Biochemist: The target is dihydroneopterin aldolase from Nitrosomonas: MDIIFLEAFRIKTLIGIYPWEKKIPQTIELNLEIGLPSKHDYLTDQIEDTLDYAQIVERIRAMLAEQHFSLLETLTENIAQMILTEFQSPWVKVNAAKLDVLDGVRKLGITIERGKRGQPHFS

The starting nanobody, numbered sequentially along its chain, is: QVQLQESGGGLVQAGGSLRLSCAASGSIISSSNNGWYRQAPGKEREFVAAITYQDYINYADSVKGRFTISRDNAKNTVYLQMNSLKPEDTAVYYCAVRDLGGDSRLYWGQGTQVTVSS

The predicted pose of the binder on its target:
Amino acid sequence: MDIIFLEAFRIKTLIGIYPWEKKIPQTIELNLEIGLPSKHDYLTDQIEDTLDYAQIVERIRAMLAEQHFSLLETLTENIAQMILTEFQSPWVKVNAAKLDVLDGVRKLGITIERGKRGQPHFS
Amino acid sequence: QVQLQESGGGLVQAGGSLRLSCAASGSIISSSNNGWYRQAPGKEREFVAAITYQDYINYADSVKGRFTISRDNAKNTVYLQMNSLKPEDTAVYYCAVRDLGGDSRLYWGQGTQVTVSS
Repeated sequence: MDIIFLEAFRIKTLIGIYPWEKKIPQTIELNLEIGLPSKHDYLTDQIEDTLDYAQIVERIRAMLAEQHFSLLETLTENIAQMILTEFQSPWVKVNAAKLDVLDGVRKLGITIERGKRGQPHFS
Repeated sequence: QVQLQESGGGLVQAGGSLRLSCAASGSIISSSNNGWYRQAPGKEREFVAAITYQDYINYADSVKGRFTISRDNAKNTVYLQMNSLKPEDTAVYYCAVRDLGGDSRLYWGQGTQVTVSS
């Protein structure tokens, strides 16, 4: 299975359970791995024949602008399920982290994996 | 191969209801992501609703509160209950199944026409 990745995607959003977190946007960092459909879907070099990763980015920006999450677990689940359903990806891995939230801890976050990844290729 | 058969489309007055069904060959629905998509003339196919193998449910904003997706694993069938139909819901509705328990391929139904008259 071929994979598109988005690395170090930073976005400001309201996230957290404390009252101040519900009022002051925090920067989170997203790292995504997104399974592509079969190789046949991009052999024609047509954007309608493969995943449109620019639209995935814009959909994530819209989601986090319109909906505010208390938990990173819920935020990552919603991103994963949106990619699996709206973009029909067979598999996705989502990592989301708050930056510099604890002294000496650069990132505090969660990684989730959803769907089915293809079998390893052995040659 | 997975075969999908859609049914339940037709002509209905605005404000009315329809229930679409998508019956799959084999026992794949419980281990798959299942969805409904629609395409109006001259428009791109758009997402309507999905239910994942983990029972996560997602709807397009345009249908939230009016449409309900469900599945019956014993009957290997996915449903879309469409209430409070509007003329803008007129489209060909397609069932799609991502066979996550098998080859991870995306299977499409033939489509069923839904026409909502004012």

Structural biologist: All structures and binding effects here are a prediction model's plausible guesses, not measurements.

Biochemist: Does tyrosine in place of the binder's Arg98, in CDR3, improve recognition?

Structural biologist: No, predicted recognition worsens. Arginine hydrogen-bonds to the target's Gln88 backbone and rests against its Pro90. The mutant cannot be placed reliably, perhaps because a rigid ring cannot reproduce that bond.

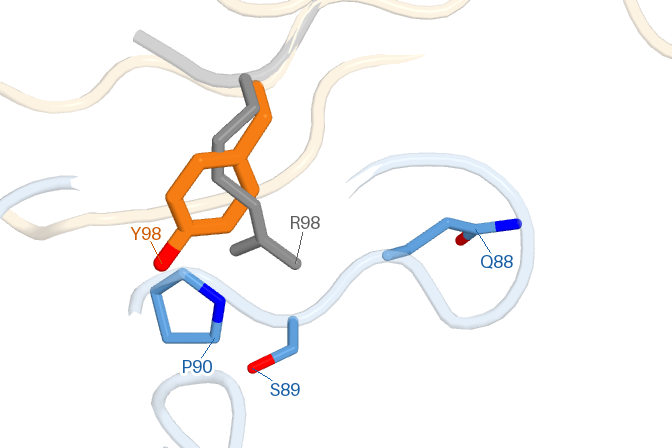
Tyrosine (orange) in place of Arg98 (gray), with target Gln88, Ser89 and Pro90 (blue). Dashes in these pictures mark polar contacts in a single prediction; the text counts only contacts that most of the models share.

Biochemist: Does isoleucine in place of CDR3's Leu106 enhance binding?

Structural biologist: No, it reduces predicted binding. Leucine lies against target Gln88. Isoleucine branches nearer the backbone and might fit differently, but this mutant's position is too uncertain to tell.

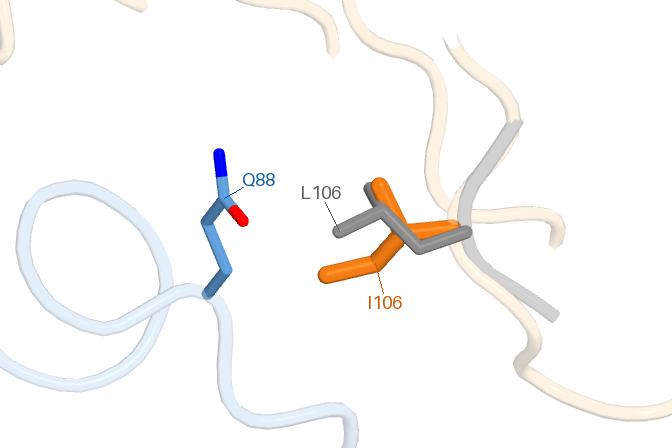
Isoleucine in place of Leu106, overlaid on the parent pose, with target Gln88.

Biochemist: Would threonine in place of Arg98, with aspartate in place of Leu100, make CDR3 bind more strongly or weakly?

Structural biologist: More weakly, the prediction suggests, with no dependable pose. Besides arginine's contacts, leucine's packing against target Pro90, Gly115 and Lys116 is at stake. Either change could be responsible.

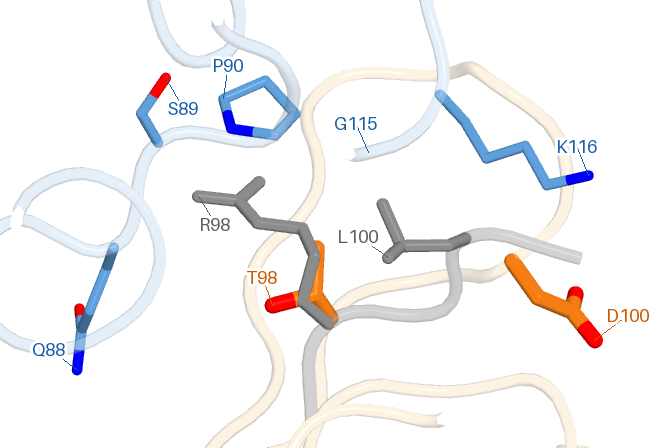
Threonine and aspartate in place of Arg98 and Leu100, overlaid near target Gln88, Pro90 and Lys116.

Biochemist: Is histidine in place of CDR1's Asn33, with asparagine in place of CDR3's Leu100, a gain or a loss?

Structural biologist: A predicted loss, with placement unresolved. Asn33 only grazes target Leu84. I suspect a polar residue suits leucine's patch poorly, but neither change is isolated.

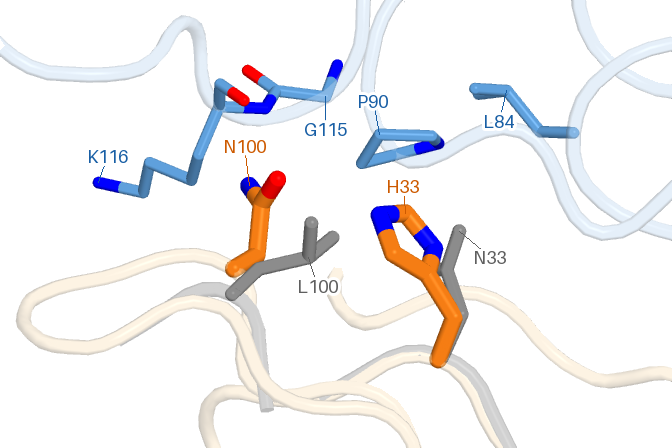
Histidine and asparagine in place of Asn33 and Leu100, overlaid near target Leu84, Pro90 and Lys116.

Biochemist: Does phenylalanine in place of CDR3's Ser104 improve recognition?

Structural biologist: Yes, predicted recognition improves greatly. Serine merely brushes target Pro90 and Lys116, whereas phenylalanine packs against both, plus target Met1, Gly118 and Gln119. The ring probably buries surface that serine cannot reach. Binder Asn58 also gains packing against target Thr85. This becomes the parent sequence.

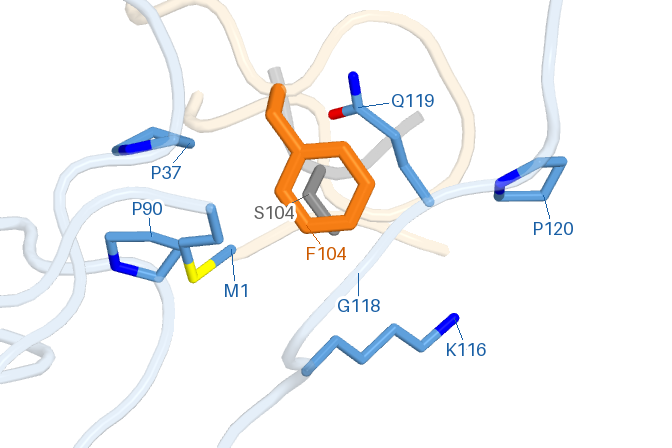
Phenylalanine in place of Ser104, with target Met1, Pro90, Lys116, Gly118 and Gln119.

Biochemist: Does aspartate in place of CDR2's Tyr53, with glutamate in place of CDR3's Phe104, enhance binding?

Structural biologist: No, predicted binding falls sharply, and no clear pose emerges. Tyr53 lies against target Gly115 and Lys116, so both changes trade a packed ring for a carboxylate, which is probably costly to bury.

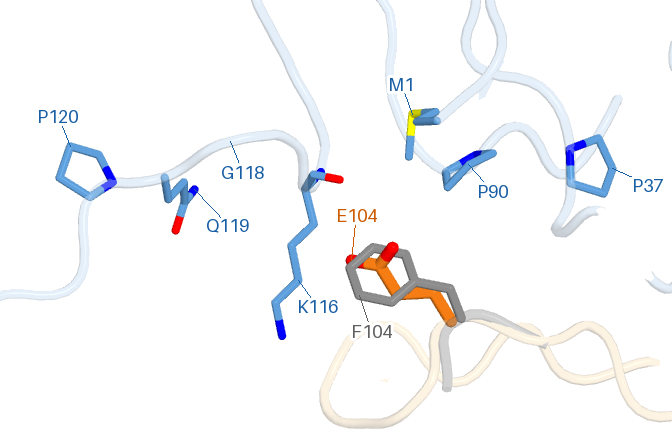
Glutamate in place of Phe104, with target Met1, Pro90 and Lys116.

Biochemist: Would arginine in place of CDR2's Gln54 make a stronger or weaker candidate?

Structural biologist: Much weaker, by prediction. Glutamine has no persistent target contact and the mutant's placement is uncertain, so contacts don't explain it.

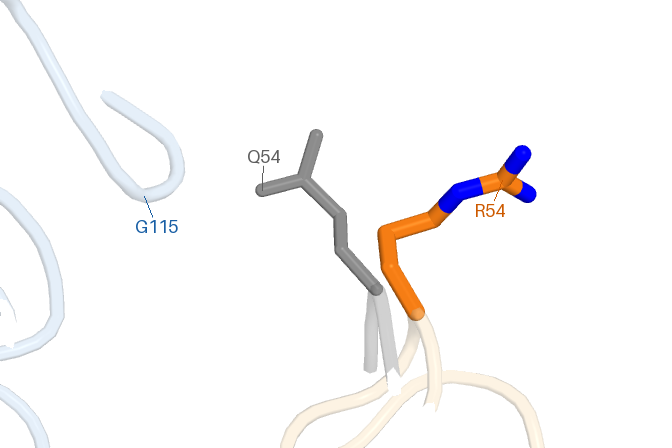
Arginine in place of Gln54, overlaid near target Gly115.

Biochemist: Is phenylalanine in place of the binder's Tyr53 a gain or a loss?

Structural biologist: A predicted wash, so the parent sequence stays. Tyrosine's hydrogen bond to the target's Gly115 backbone disappears, while packing against Gly115 and Lys116 remains. The hydroxyl appears dispensable.

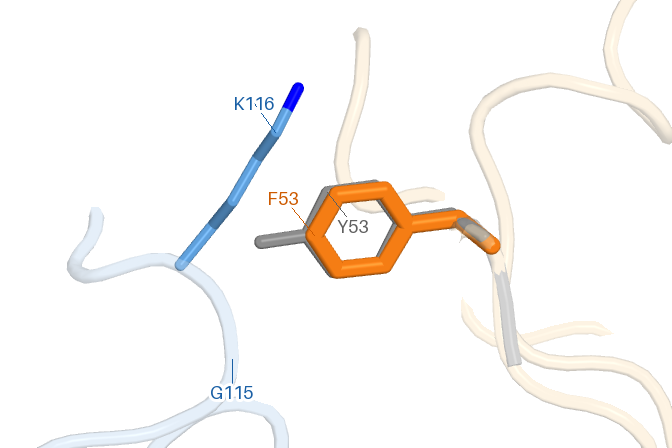
Phenylalanine in place of Tyr53, with target Gly115 and Lys116.

Biochemist: Does glycine in place of the binder's Phe104 improve recognition?

Structural biologist: No, modelled recognition worsens greatly, leaving no trustworthy pose. Glycine removes the ring that covers target Met1, Pro90 and Lys116, and may also loosen the loop.

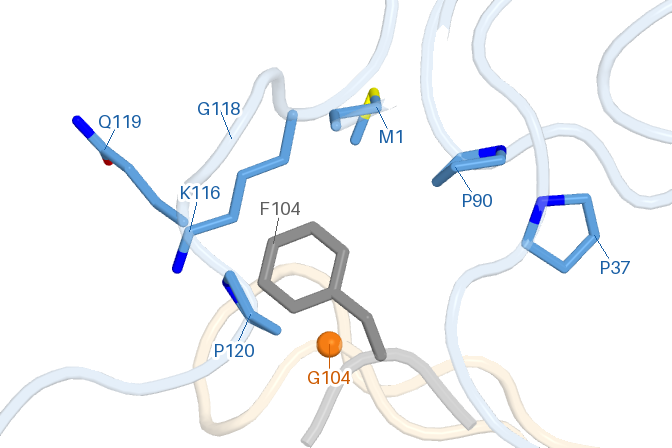
Glycine in place of Phe104, with target Met1, Pro90 and Lys116.

Biochemist: Does aspartate in place of the binder's Gln54 enhance binding?

Structural biologist: Yes, it enhances predicted binding and joins the parent sequence. Neither residue touches the target consistently. A longer-range preference for negative charge would also fit arginine's result, but that is conjecture.

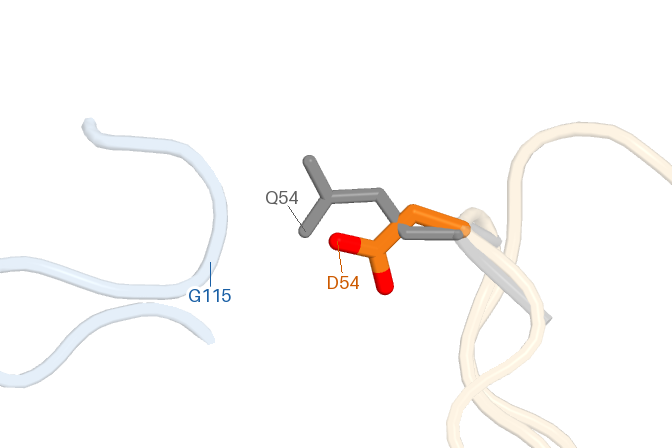
Aspartate in place of Gln54, with target Gly115.

Biochemist: Would serine in place of Tyr56, with leucine in place of Asn58, both in CDR2, be stronger or weaker?

Structural biologist: Far weaker in the model, which cannot settle on a pose. Tyr56 leans on target Gln81, and Asn58 hydrogen-bonds to target Thr85. Serine lacks the bulk, and leucine's side chain cannot hydrogen-bond; either loss could matter.

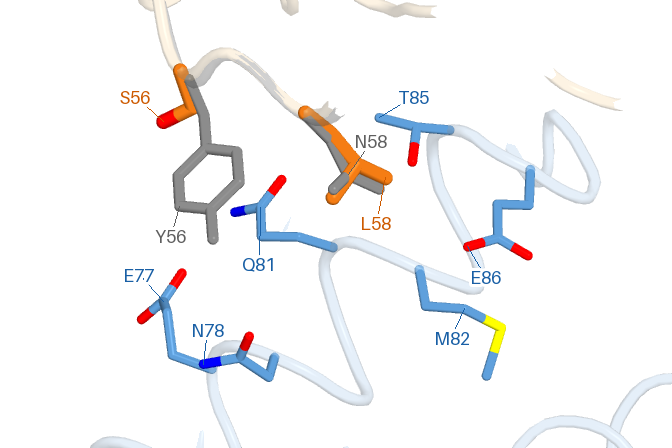
Serine and leucine in place of Tyr56 and Asn58, overlaid near target Gln81 and Thr85.

Biochemist: Is a binder with glutamate in place of Asp54 and serine in place of Phe104 a gain or a loss?

Structural biologist: A large predicted loss. Position 54 still makes no lasting contact, while serine gives up the ring's packing and only skims target Pro37 and Ser38. That seems the likelier cause, though glutamate may contribute.

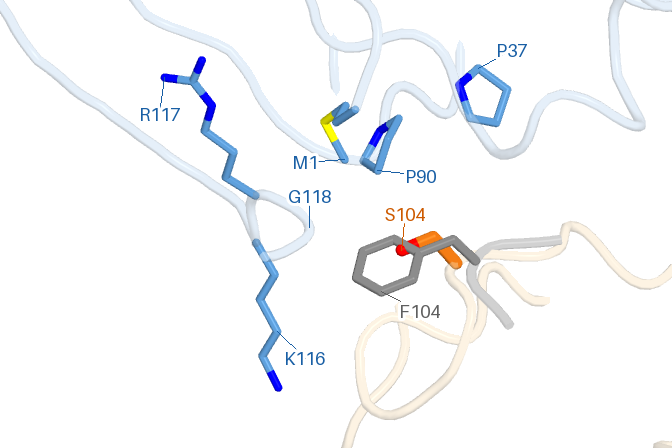
Serine in place of Phe104, with target Met1, Pro37, Pro90 and Lys116.

Biochemist: Does asparagine in place of Arg98, with isoleucine in place of Leu106, improve recognition by CDR3?

Structural biologist: Yes, computed recognition improves, and both enter the parent sequence. Asparagine keeps the bond to the target's Gln88 backbone, while giving up arginine's packing against target Pro37 and Pro90 and its salt bridge to Asp41. Isoleucine retains target Gln88 and adds Pro37. Binder Phe104 gains a backbone-to-backbone hydrogen bond with target Ser38, and binder Trp108 gains packing against Gln88. Isoleucine alone fares worse in the starting sequence, so context may matter.

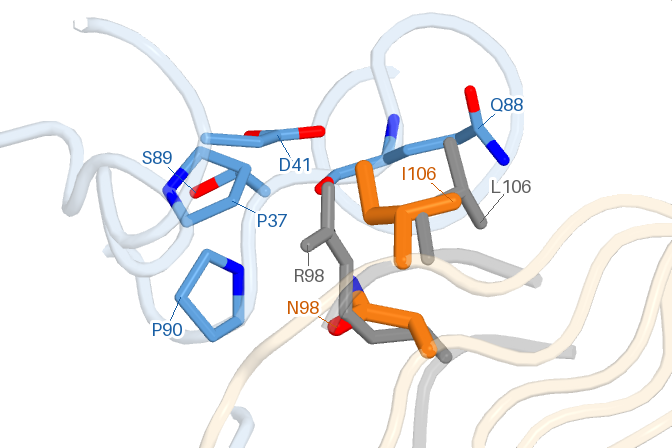
Asparagine and isoleucine in place of Arg98 and Leu106, with target Pro37, Asp41 and Gln88.

Biochemist: Does arginine in place of the binder's Asn98 enhance binding?

Structural biologist: No, it reduces expected binding. Arginine keeps the bond to target Gln88 and touches target Pro37, but binder Ile106 loses that proline. The smaller asparagine may leave isoleucine room.

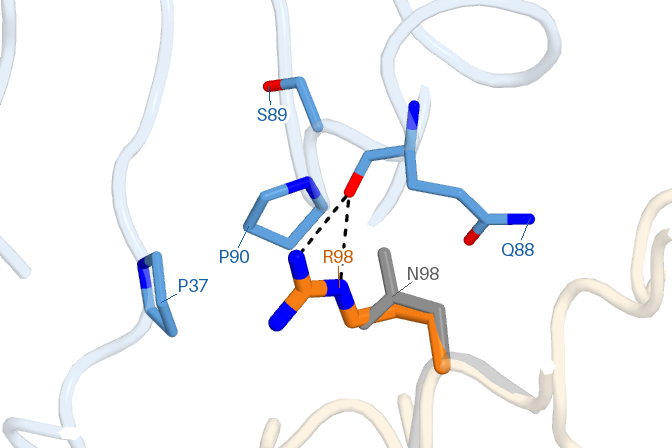
Arginine in place of Asn98, with target Pro37 and Gln88.

Biochemist: Would glycine in place of CDR1's Ser32, with arginine in place of Asn98, make a stronger or weaker binder?

Structural biologist: Weaker, as modelled. Neither residue at 32 holds a target contact. Arginine forms a salt bridge with target Asp41, but binder Ile106 loses target Pro37, and binder Phe104 loses its bond to target Ser38.

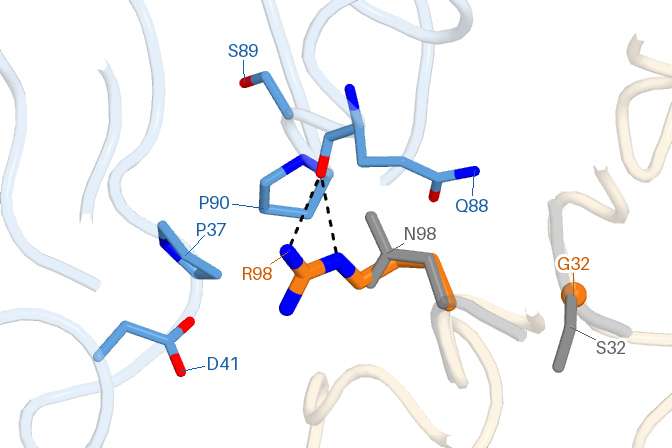
Glycine and arginine in place of Ser32 and Asn98, with target Pro37, Asp41 and Gln88.

Biochemist: Is aspartate in place of CDR1's Asn34, with arginine in place of CDR3's Asn98, a gain or a loss?

Structural biologist: A predicted loss. Position 34 has no stable target contact either way. The salt bridge to target Asp41 again appears and the same Pro37 and Ser38 contacts go, so arginine may suffice to explain it.

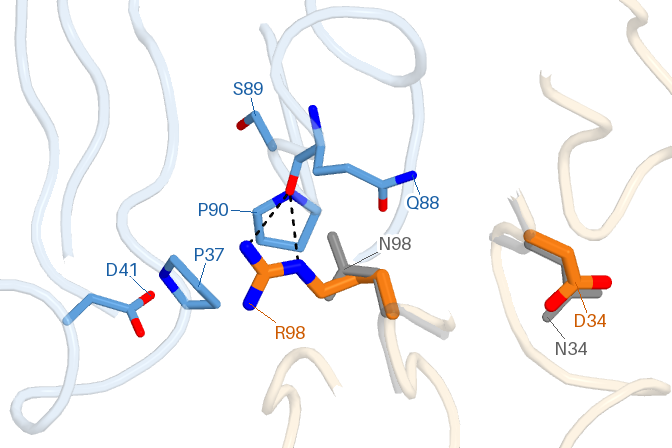
Aspartate and arginine in place of Asn34 and Asn98, with target Pro37, Asp41 and Gln88.

Biochemist: Which sequence comes out best?

Structural biologist: The one carrying Asp54, Asn98, Phe104 and Ile106, predicted to bind far better than the start, with moderate confidence in its interface: QVQLQESGGGLVQAGGSLRLSCAASGSIISSSNNGWYRQAPGKEREFVAAITYDDYINYADSVKGRFTISRDNAKNTVYLQMNSLKPEDTAVYYCAVNDLGGDFRIYWGQGTQVTVSS

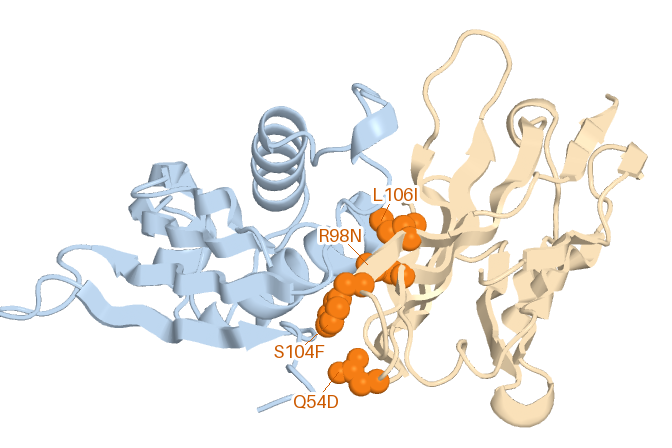
The final complex, target pale blue and binder pale orange, with changed side chains as orange spheres.

Biochemist: What does this target want from a binder?

Structural biologist: The predictions favor a large hydrophobic ring at binder position 104, against target Met1, Pro90 and Lys116. They favor a compact hydrogen-bonding residue at 98 for the target's Gln88 backbone, paired with isoleucine at 106 against target Pro37. Aspartate is preferred at 54, and either tyrosine or phenylalanine serves at 53.

They also favor keeping the binder's nonpolar Leu100, aromatic Tyr56 and hydrogen-bonding Asn58, though that evidence comes from double mutants. Framework Tyr37, Phe47 and Trp108 meet the target around Thr85 to Gln88 but remain untested. The predictions discourage small or acidic residues at binder position 104, arginine at 54, tyrosine at 98, and arginine at 98 alongside Ile106, even when it offers a salt bridge.